# An antibody Fv against a bacterial nucleotidyltransferase

The antibody covers a surface of a bacterial nucleotidyltransferase made up of the N-terminal helix, the C-terminal strand and their neighbours, where charged and hydrophobic side chains lie close together. All structures and binding effects here are computed, and none has been measured.

Target sequence: MADRTDLKAALKIVEKYAELLKETMDVKGVYLFGSFVRGGFDEDSDIDVAVISDEFNGDIVDDTLKLMRIRRKVDNRIEPHPFLAKDFNENNPFVRELMSNNIKVA

Starting Fv: VH: QVQLKESGPGLVAPSQSLSITCTVSGFSLTDYDVHWVRQPPGKGLEWLGVINNLGMKAYNSALMSRLSINRDNSKSQVFLKLNSLQTDDTAIYYCARGGSLFPNSADYWGQGTLVTVSA VL: DIQMTQSPASLSASVGETVTITCRASENIFFNLAWYQHKQGKSPQLLVYNLEFLAEGVPSRFSGSGSGTQFSLKINSLQPEDFGSYYCQHTSGSSRTFGGGTKLEIK

The two are predicted to dock like this:
């Protein structure tokens, strides 16, 4: 059972991450999804965050590493998922599922 | 300075279509979401829909069969179209910008435009 | 669709009093709740987003609280500019409904 304190803390963590991302790169969107939206998370759960930007090069490893360098300044539970803006649309099954249940942070 | 301004027809006959233009300044439509909200006379607020910074849309399920939202980023304009008008579509129509953080809430609003649906 | 039931529908209070307005959702909406103030002849104004966070420029006498399906807006030490209508809103998904509103009037 998720603790209310852990959920509030997670929202503050993702807000700080979104602010730092926006200072560091051209961010087109930040979405919290996964267990935090569905419930059933705890203090050890990953914080799944989709980050949309045209500044990604499209290499999942490079793009994820860029986001992980930034999360290091916030909280290591953040699990970043990079997307090029052109790929974040209804034709992507992962995006369709994400968009059905999320919190848009930025 | 962030501004939004709605421009609509004022008076429209039933069964016709309503078109309202929201012209924005001080921000880019490719960076922010734009919401549409209306208020019928003597009633509360009703959310109509949103177009996000990427152009994706969501609509109030009660109206989605009659409602469309589109934009022209180069003109800084967002368009609301509502078909098959009835007299209970009479309302003040607002456009509003989603916040920089948590943009499902709207921080800047237009002044609103009254649309009357009457024979 | 998620229904938002707001109470009371109207409320009379004096300057300096503390008031609480409540909002109930038909199902769990987590933190997806905002509060707006709407004065006659003006545009709505965001007060609280994401349950408890104050919007830019909103005085600290406003506070949001609640969880799950029950939410409150508290206004401490009412000022003359606080009179008007207040709306809660569910803010996610395809159902982003407002409560029916609370009209706060000077006693």
């Amino acid at each position: 059972m998720a603790d209310r304190t852990d959920l509030k803390a997670a929202l503050k963590i993702v807000e700080k991450y979104a602010e730092l991302l926006k200072e560091t790169m051209d961010v087109k969107g930040v979405y919290l999804f996964g267990s935090f939206v569905r419930g059933g998370f705890d203090e050890d759960s990953d914080i799944d965050v989709a980050v949309i930007s045209d500044e990604f090069n499209g290499d999942i490893v490079d793009d994820t590493l860029k986001l992980m360098r930034i999360r290091r300044k916030v909280d290591n539970r953040i699990e970043p998922h990079p997307f090029l803006a052109k790929d974040f649309n209804e034709n992507n099954p992962f995006v369709r599922e994400l968009m059905s249940n999320n919190i848009k942070v930025a | 300075q962030v501004q939004l301004k709605e421009s609509g027809p004022g008076l429209v006959a039933p069964s016709q279509s309503l078109s309202i233009t929201c012209t924005v300044s001080g921000f880019s439509l490719t960076d922010y979401d734009v919401h549409w909200v209306r208020q019928p006379p003597g009633k509360g607020l009703e959310w109509l829909g949103v177009i996000n910074n990427l152009g994706m849309k969501a609509y109030n399920s009660a109206l989605m069969s009659r409602l469309s939202i589109n934009r022209d980023n180069s003109k800084s304009q967002v368009f609301l179209k509502l078909n098959s008008l009835q007299t209970d579509d009479t309302a003040i129509y607002y456009c509003a910008r989603g916040g920089s953080l948590f943009p499902n809430s709207a921080d800047y609003w237009g002044q609103g435009t009254l649309v009357t649906v009457s024979a | 669709d998620i229904q938002m039931t707001q109470s009371p529908a109207s409320l009379s209070a004096s300057v300096g009093e503390t008031v609480t307005i409540t909002c109930r959702a038909s199902e769990n909406i987590f933190f997806n709740l905002a509060w707006y103030q709407h004065k006659q002849g003006k545009s709505p104004q965001l007060l609280v987003y994401n349950l408890e966070f104050l919007a830019e420029g909103v005085p600290s006498r406003f506070s949001g609280s609640g969880s799950g399906t029950q939410f409150s807006l508290k206004i401490n030490s009412l000022q003359p500019e606080d009179f008007g209508s207040y709306y809660c809103q569910h803010t996610s998904g395809s159902s982003r409904t407002f409560g029916g509103g609370t009209k706060l009037e000077i006693k």

Numbering is sequential along each chain, with no antibody scheme applied. Each candidate is built on the baseline, the best design so far, and compared with it. Substitutions come in groups, so their individual effects can only be inferred.

## CDR-H3 and the C-terminal strand

The first candidate changes heavy-chain N to L at position 52, F to W at 102 and P to A at 103, plus light-chain S to V at 92. It is predicted to strengthen binding greatly. In CDR-H3, W102 keeps phenylalanine's contacts with target E15, I103 and V105, reaches L11, and adds a hydrogen bond to E15, plausibly through its ring NH. Heavy-chain A103 has the backbone NH that proline lacks and pairs with the backbone of target K104 and V105, while heavy-chain N104 also bonds to that strand. The other two positions only graze the target before and after. All four substitutions enter the baseline.

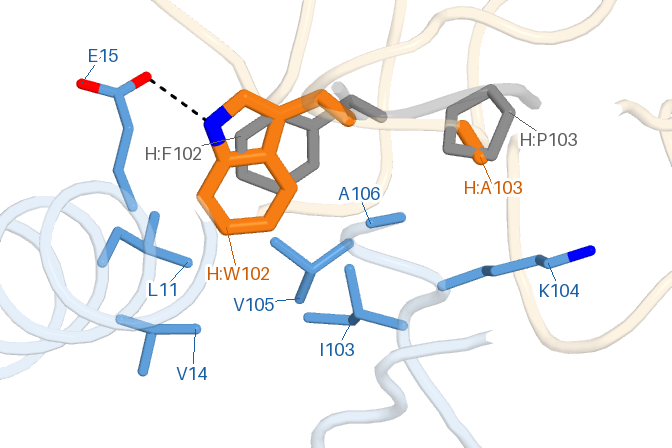
Heavy-chain F to W at 102 and P to A at 103 beside target L11, E15 and I103 to A106, with old side chains gray, new ones orange and target residues blue. Here and below, any dashes link polar atoms that lie close in one sampled model; some don't hold up in repeat predictions, and the text doesn't count them.

## CDR-H2 and the surrounding contacts

The next candidate combines heavy-chain D to N at position 31 and M to I at 56 with light-chain L to R at 51 and S to E at 94. By the model, it is far less likely to bind. No reliable pose emerges, leaving only the old contacts as clues. Neutralizing D31 in CDR-H1 would remove a salt bridge to target K28, and the arginine in CDR-L2 would face the like charge of target R4. The baseline stands.

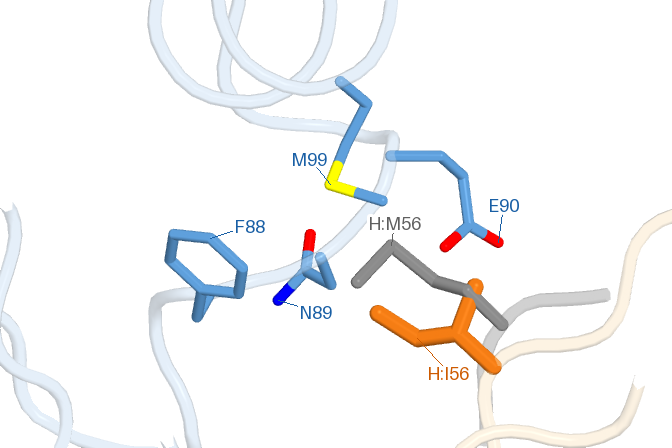
Heavy-chain M to I at 56, with target F88, N89, E90 and M99.

Changing heavy-chain L to W at position 52 and L to N at 54, with light-chain F to K at 31 and Y to P at 49, is expected to reduce affinity sharply. The model cannot place this Fv with confidence. In the baseline, which is kept, light-chain F31 covers target L7, L11, F36 and I103, and heavy-chain L54 meets target I52 and F88. Polar replacements probably suit these hydrophobic patches poorly, and proline may distort the framework.

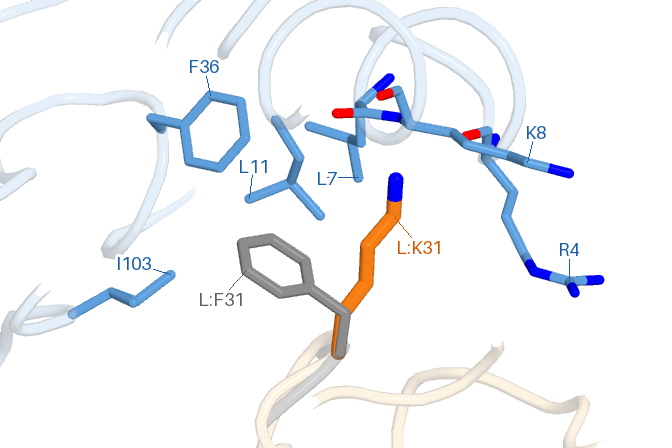
Light-chain F to K at 31, overlaid on the baseline pose, near target L7, L11, F36 and I103.

Heavy-chain M to E at position 56 comes with light-chain N to D at 32, F to L at 53 and V to F at 92. The set is predicted to be very harmful and is dropped. Its pose is uncertain, but M56 in CDR-H2 normally rests against target F88, N89, E90 and M99. Glutamate would bring a negative charge to hydrophobic side chains and to the acidic E90.

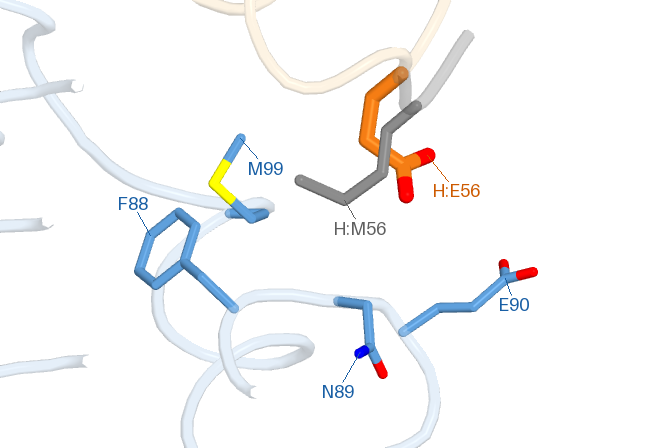
Heavy-chain M to E at 56, beside target F88, N89, E90 and M99.

Another candidate alters only the heavy chain: N to S at position 53, M to L at 56, L to T at 101 and W to G at 102. Predicted binding is much weaker, and the baseline is unchanged. There is no dependable structure to inspect. Glycine would give up all of tryptophan's side-chain packing, and serine may be too short for the hydrogen bonds N53 makes to target K104 and the K28 backbone.

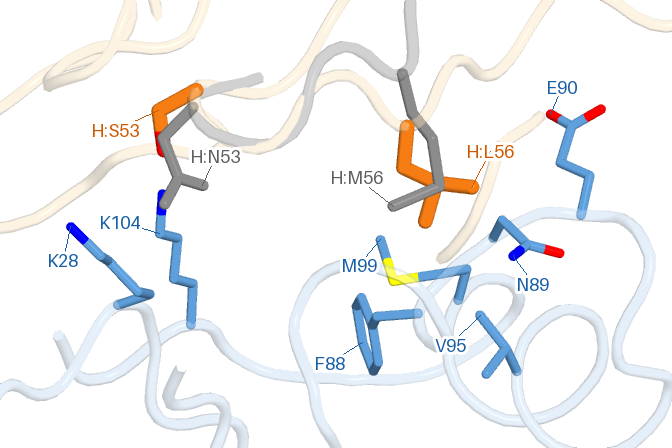
Heavy-chain M to L at 56 and N to S at 53, with target K28, F88, M99 and K104.

## Along the N-terminal helix

Heavy-chain L to D at position 52 and W to F at 102, together with light-chain E to F at 52 and G to S at 93, are predicted to weaken binding greatly. Heavy-chain F102 loses contact with target E15, and neighbouring A103 loses its backbone bond to target V105. Heavy-chain D52 makes only glancing contact. Light-chain F52 trades salt bridges for broader packing on the helix, and light-chain S93 hydrogen-bonds to target N102, but these gains apparently cannot compensate. Nothing is carried forward.

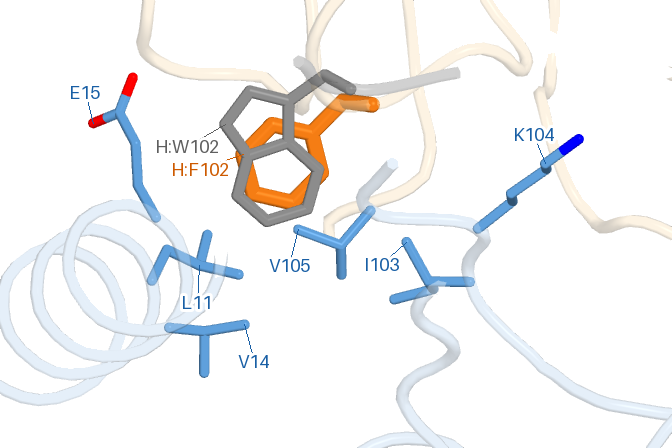
Heavy-chain W to F at 102, among target L11, E15, I103 and V105.

With heavy-chain M to L at position 56, L to T at 101, W to A at 102 and A to V at 103, expected affinity falls steeply. L56 keeps methionine's partners, but T101 and A102 have no lasting hold on the target. V103 touches the target strand without alanine's backbone bonds. The damage probably lies in CDR-H3, and the baseline remains.

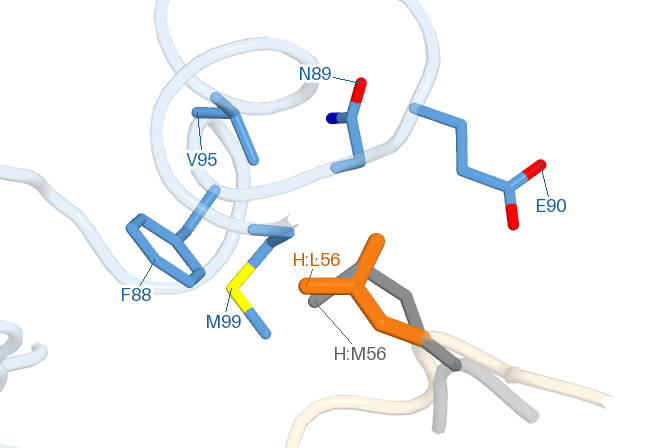
Heavy-chain M to L at 56, near target F88, E90, V95 and M99.

The following candidate has heavy-chain D to E at position 31 and L to I at 101, plus light-chain F to H at 31 and Y to V at 49. The model rates it much less likely to bind, and it is set aside. Heavy-chain E31 keeps its charge yet loses the salt bridge to target K28, suggesting that length matters there. Light-chain H31 no longer reaches target F36, and light-chain V49 loses a faint contact with E15. Heavy-chain I101 adds target A18 to leucine's contacts.

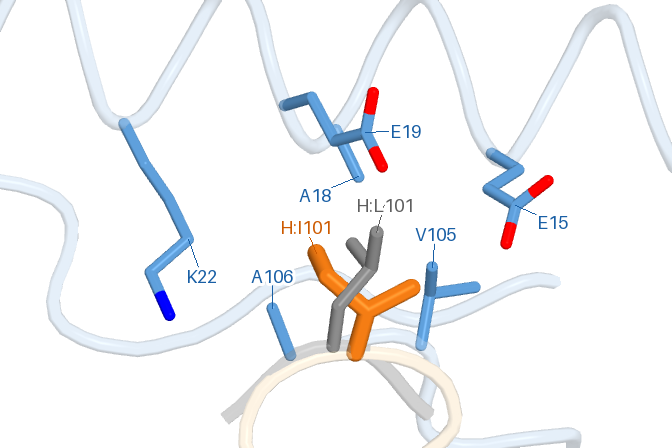
Heavy-chain L to I at 101, beside target E15, A18, E19 and K22.

Heavy-chain L to I at position 101 is next joined by light-chain F to I at 30, E to F at 52 and S to T at 94. This combination is expected to enhance affinity. Heavy-chain I101 lies against target A18, E19 and K22, whereas leucine met E15 and E19. In CDR-L2, F52 gives up salt bridges to target R4 and K8 and packs against both, as well as L7 and L11. A ring plausibly suits these leucines and the long hydrocarbon stems of the basic residues.

Light-chain I30 adds target V37 to its contacts with R38 and G39, and T94 in CDR-L3 hydrogen-bonds to the target M99 backbone. Heavy-chain S100 and W102 each lose a backbone bond, though W102 now reaches target V14. This becomes the baseline, including two substitutions previously seen in rejected groups.

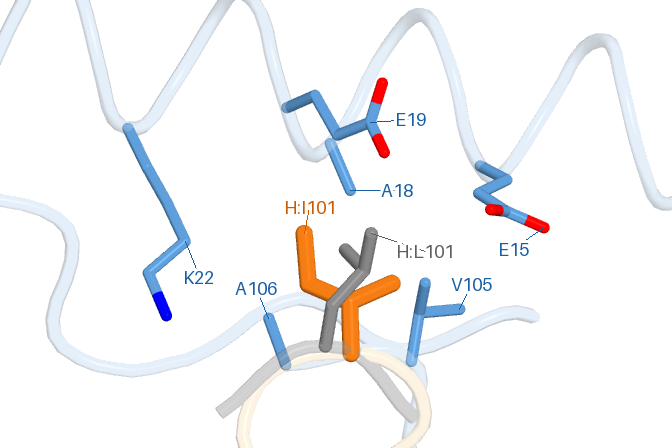
Heavy-chain L to I at 101, with target A18, E19, K22 and V105.

A candidate with heavy-chain M to A at position 56 and light-chain F to Y at 31, N to G at 50 and F to Y at 52 is predicted to bind far more weakly. It yields no trustworthy pose and is not kept. Both light-chain phenylalanines touch target L7 and L11, where added hydroxyls may be costly to bury. Alanine could hardly span the patch that heavy-chain M56 covers.

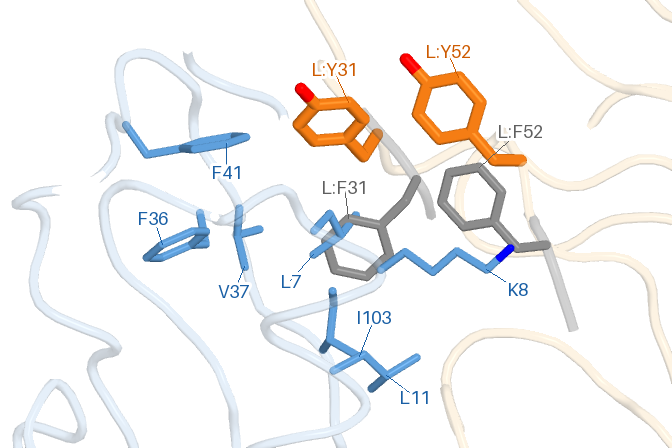
Light-chain F to Y at 31 and 52, near target L7, K8, L11 and F36.

## The target's lysines and their neighbours

Substituting heavy-chain T to Q at position 30, D to Q at 33 and N to E at 53, along with light-chain F to I at 53, is predicted to be strongly harmful. The new contacts cannot be assigned reliably. Heavy-chain D33 would lose its salt bridge to target K104, and glutamate cannot replace asparagine as a hydrogen-bond donor to the target K28 backbone. The light chain also gives up a ring lying across target K8, L11 and K12. The baseline holds.

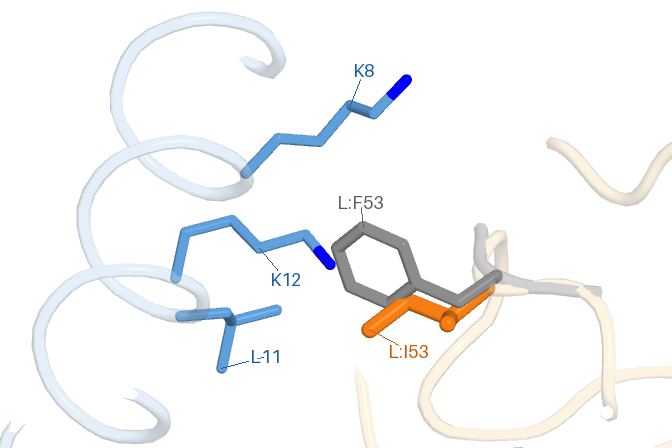
Light-chain F to I at 53, overlaid on the baseline pose, with target K8, L11 and K12.

Heavy-chain M to L at position 56, S to E at 100, I to V at 101 and W to A at 102 are expected to reduce affinity greatly. E100 turns a hydrogen bond with target K22 into a salt bridge, but V101 and A102 let go of the helix, and L56 misses target V95. The unchanged heavy-chain A103 loses its backbone pairing, which suggests that its bulky neighbours help position the loop. The candidate is discarded.

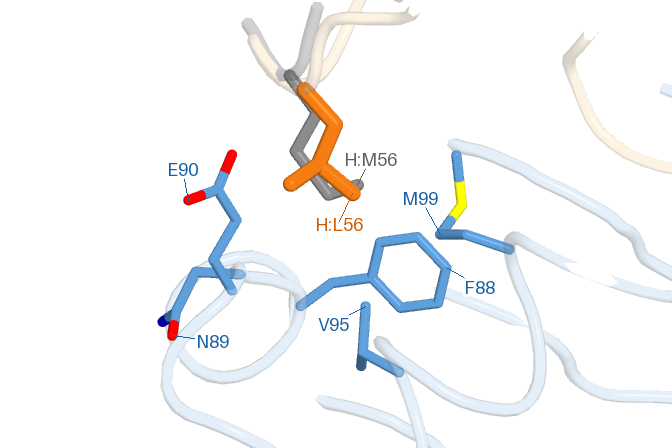
Heavy-chain M to L at 56, beside target F88, N89, V95 and M99.

Next come heavy-chain D to K at position 31, I to D at 101 and A to V at 103, with light-chain F to L at 31. Binding is much less likely by the model, so the baseline stays. Heavy-chain K31 forms a salt bridge with target D26 in place of the one to K28, and heavy-chain D101 forms one with K22. These apparently do not offset the losses: isoleucine's packing is gone, heavy-chain V103 leaves the strand, and light-chain L31 falls short of target F36.

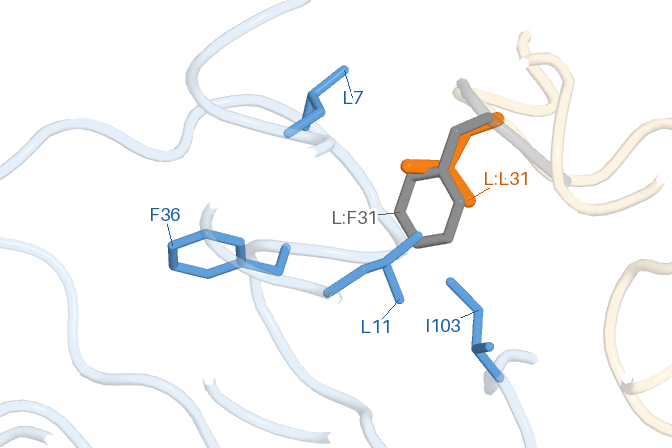
Light-chain F to L at 31, among target L7, L11, F36 and I103.

## Around CDR-L3 and CDR-H3

Heavy-chain N to S at position 53 and I to V at 101, combined with light-chain V to A at 92 and T to P at 94, are predicted to weaken binding severely. The pose is unresolved, and none is retained. The shorter heavy-chain side chains may miss their partners, while proline has neither the backbone NH nor the hydroxyl that threonine can offer target M99.

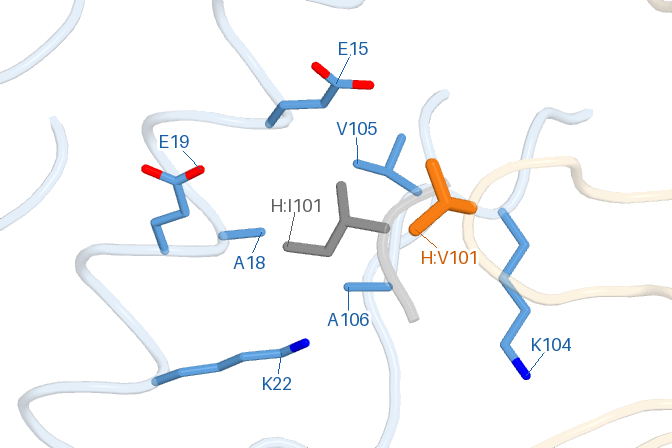
Heavy-chain I to V at 101, near target A18, E19 and K22.

Changing heavy-chain L to I at position 52, S to Q at 100 and W to F at 102, plus light-chain N to G at 50, is expected to reduce affinity. The Fv shifts on the target. Heavy-chain I52 gains packing on target M99 and the light chain finds new hydrogen bonds, although its G50 hardly touches. Heavy-chain Q100 loses the bond to target K22, and F102 keeps only target L11 and I103 of tryptophan's packing partners. The salt bridge to target K28 also breaks, and the baseline is kept.

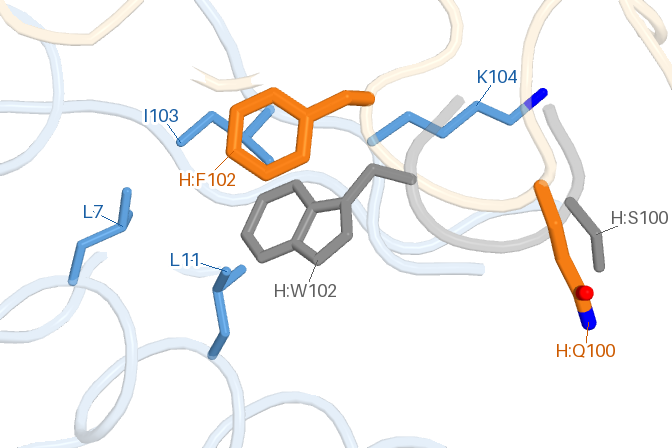
Heavy-chain W to F at 102 and S to Q at 100, with the baseline overlaid on the new pose, near target L7, L11, I103 and K104.

## The whole interface

The best design overall carries heavy-chain L52, I101, W102 and A103 with light-chain I30, F52, V92 and T94. It is predicted to bind far more strongly than the starting Fv, and its interface is modelled with confidence.

Final Fv: VH: QVQLKESGPGLVAPSQSLSITCTVSGFSLTDYDVHWVRQPPGKGLEWLGVILNLGMKAYNSALMSRLSINRDNSKSQVFLKLNSLQTDDTAIYYCARGGSIWANSADYWGQGTLVTVSA VL: DIQMTQSPASLSASVGETVTITCRASENIIFNLAWYQHKQGKSPQLLVYNLFFLAEGVPSRFSGSGSGTQFSLKINSLQPEDFGSYYCQHTVGTSRTFGGGTKLEIK

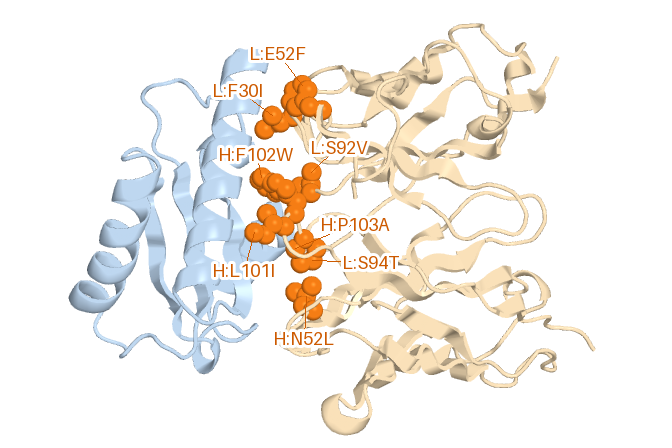
The final complex, with the target pale blue, the Fv pale orange and side chains that differ from the start as orange spheres.

The predictions favor a CDR-H3 that holds helix and strand together. Heavy-chain position 102 suits tryptophan, which combines broad packing with a hydrogen bond to target E15. Position 101 suits isoleucine or leucine against the helix, and 103 suits a small alanine whose backbone can pair with the strand. On the light chain, the favored design places phenylalanines at 31, 52 and 53 around target L11, and threonine at 94 against the M99 backbone. It also keeps heavy-chain D31 and D33 opposite target K28 and K104, heavy-chain N53 bonded to both, and heavy-chain L54 and M56 on the patch around target F88.

Although no substitution is tested alone, the predictions argue against shrinking heavy-chain 101 or 102, putting valine at heavy-chain 103, placing polar groups on the hydrophobic patches, or trading packing and backbone bonds for new salt bridges.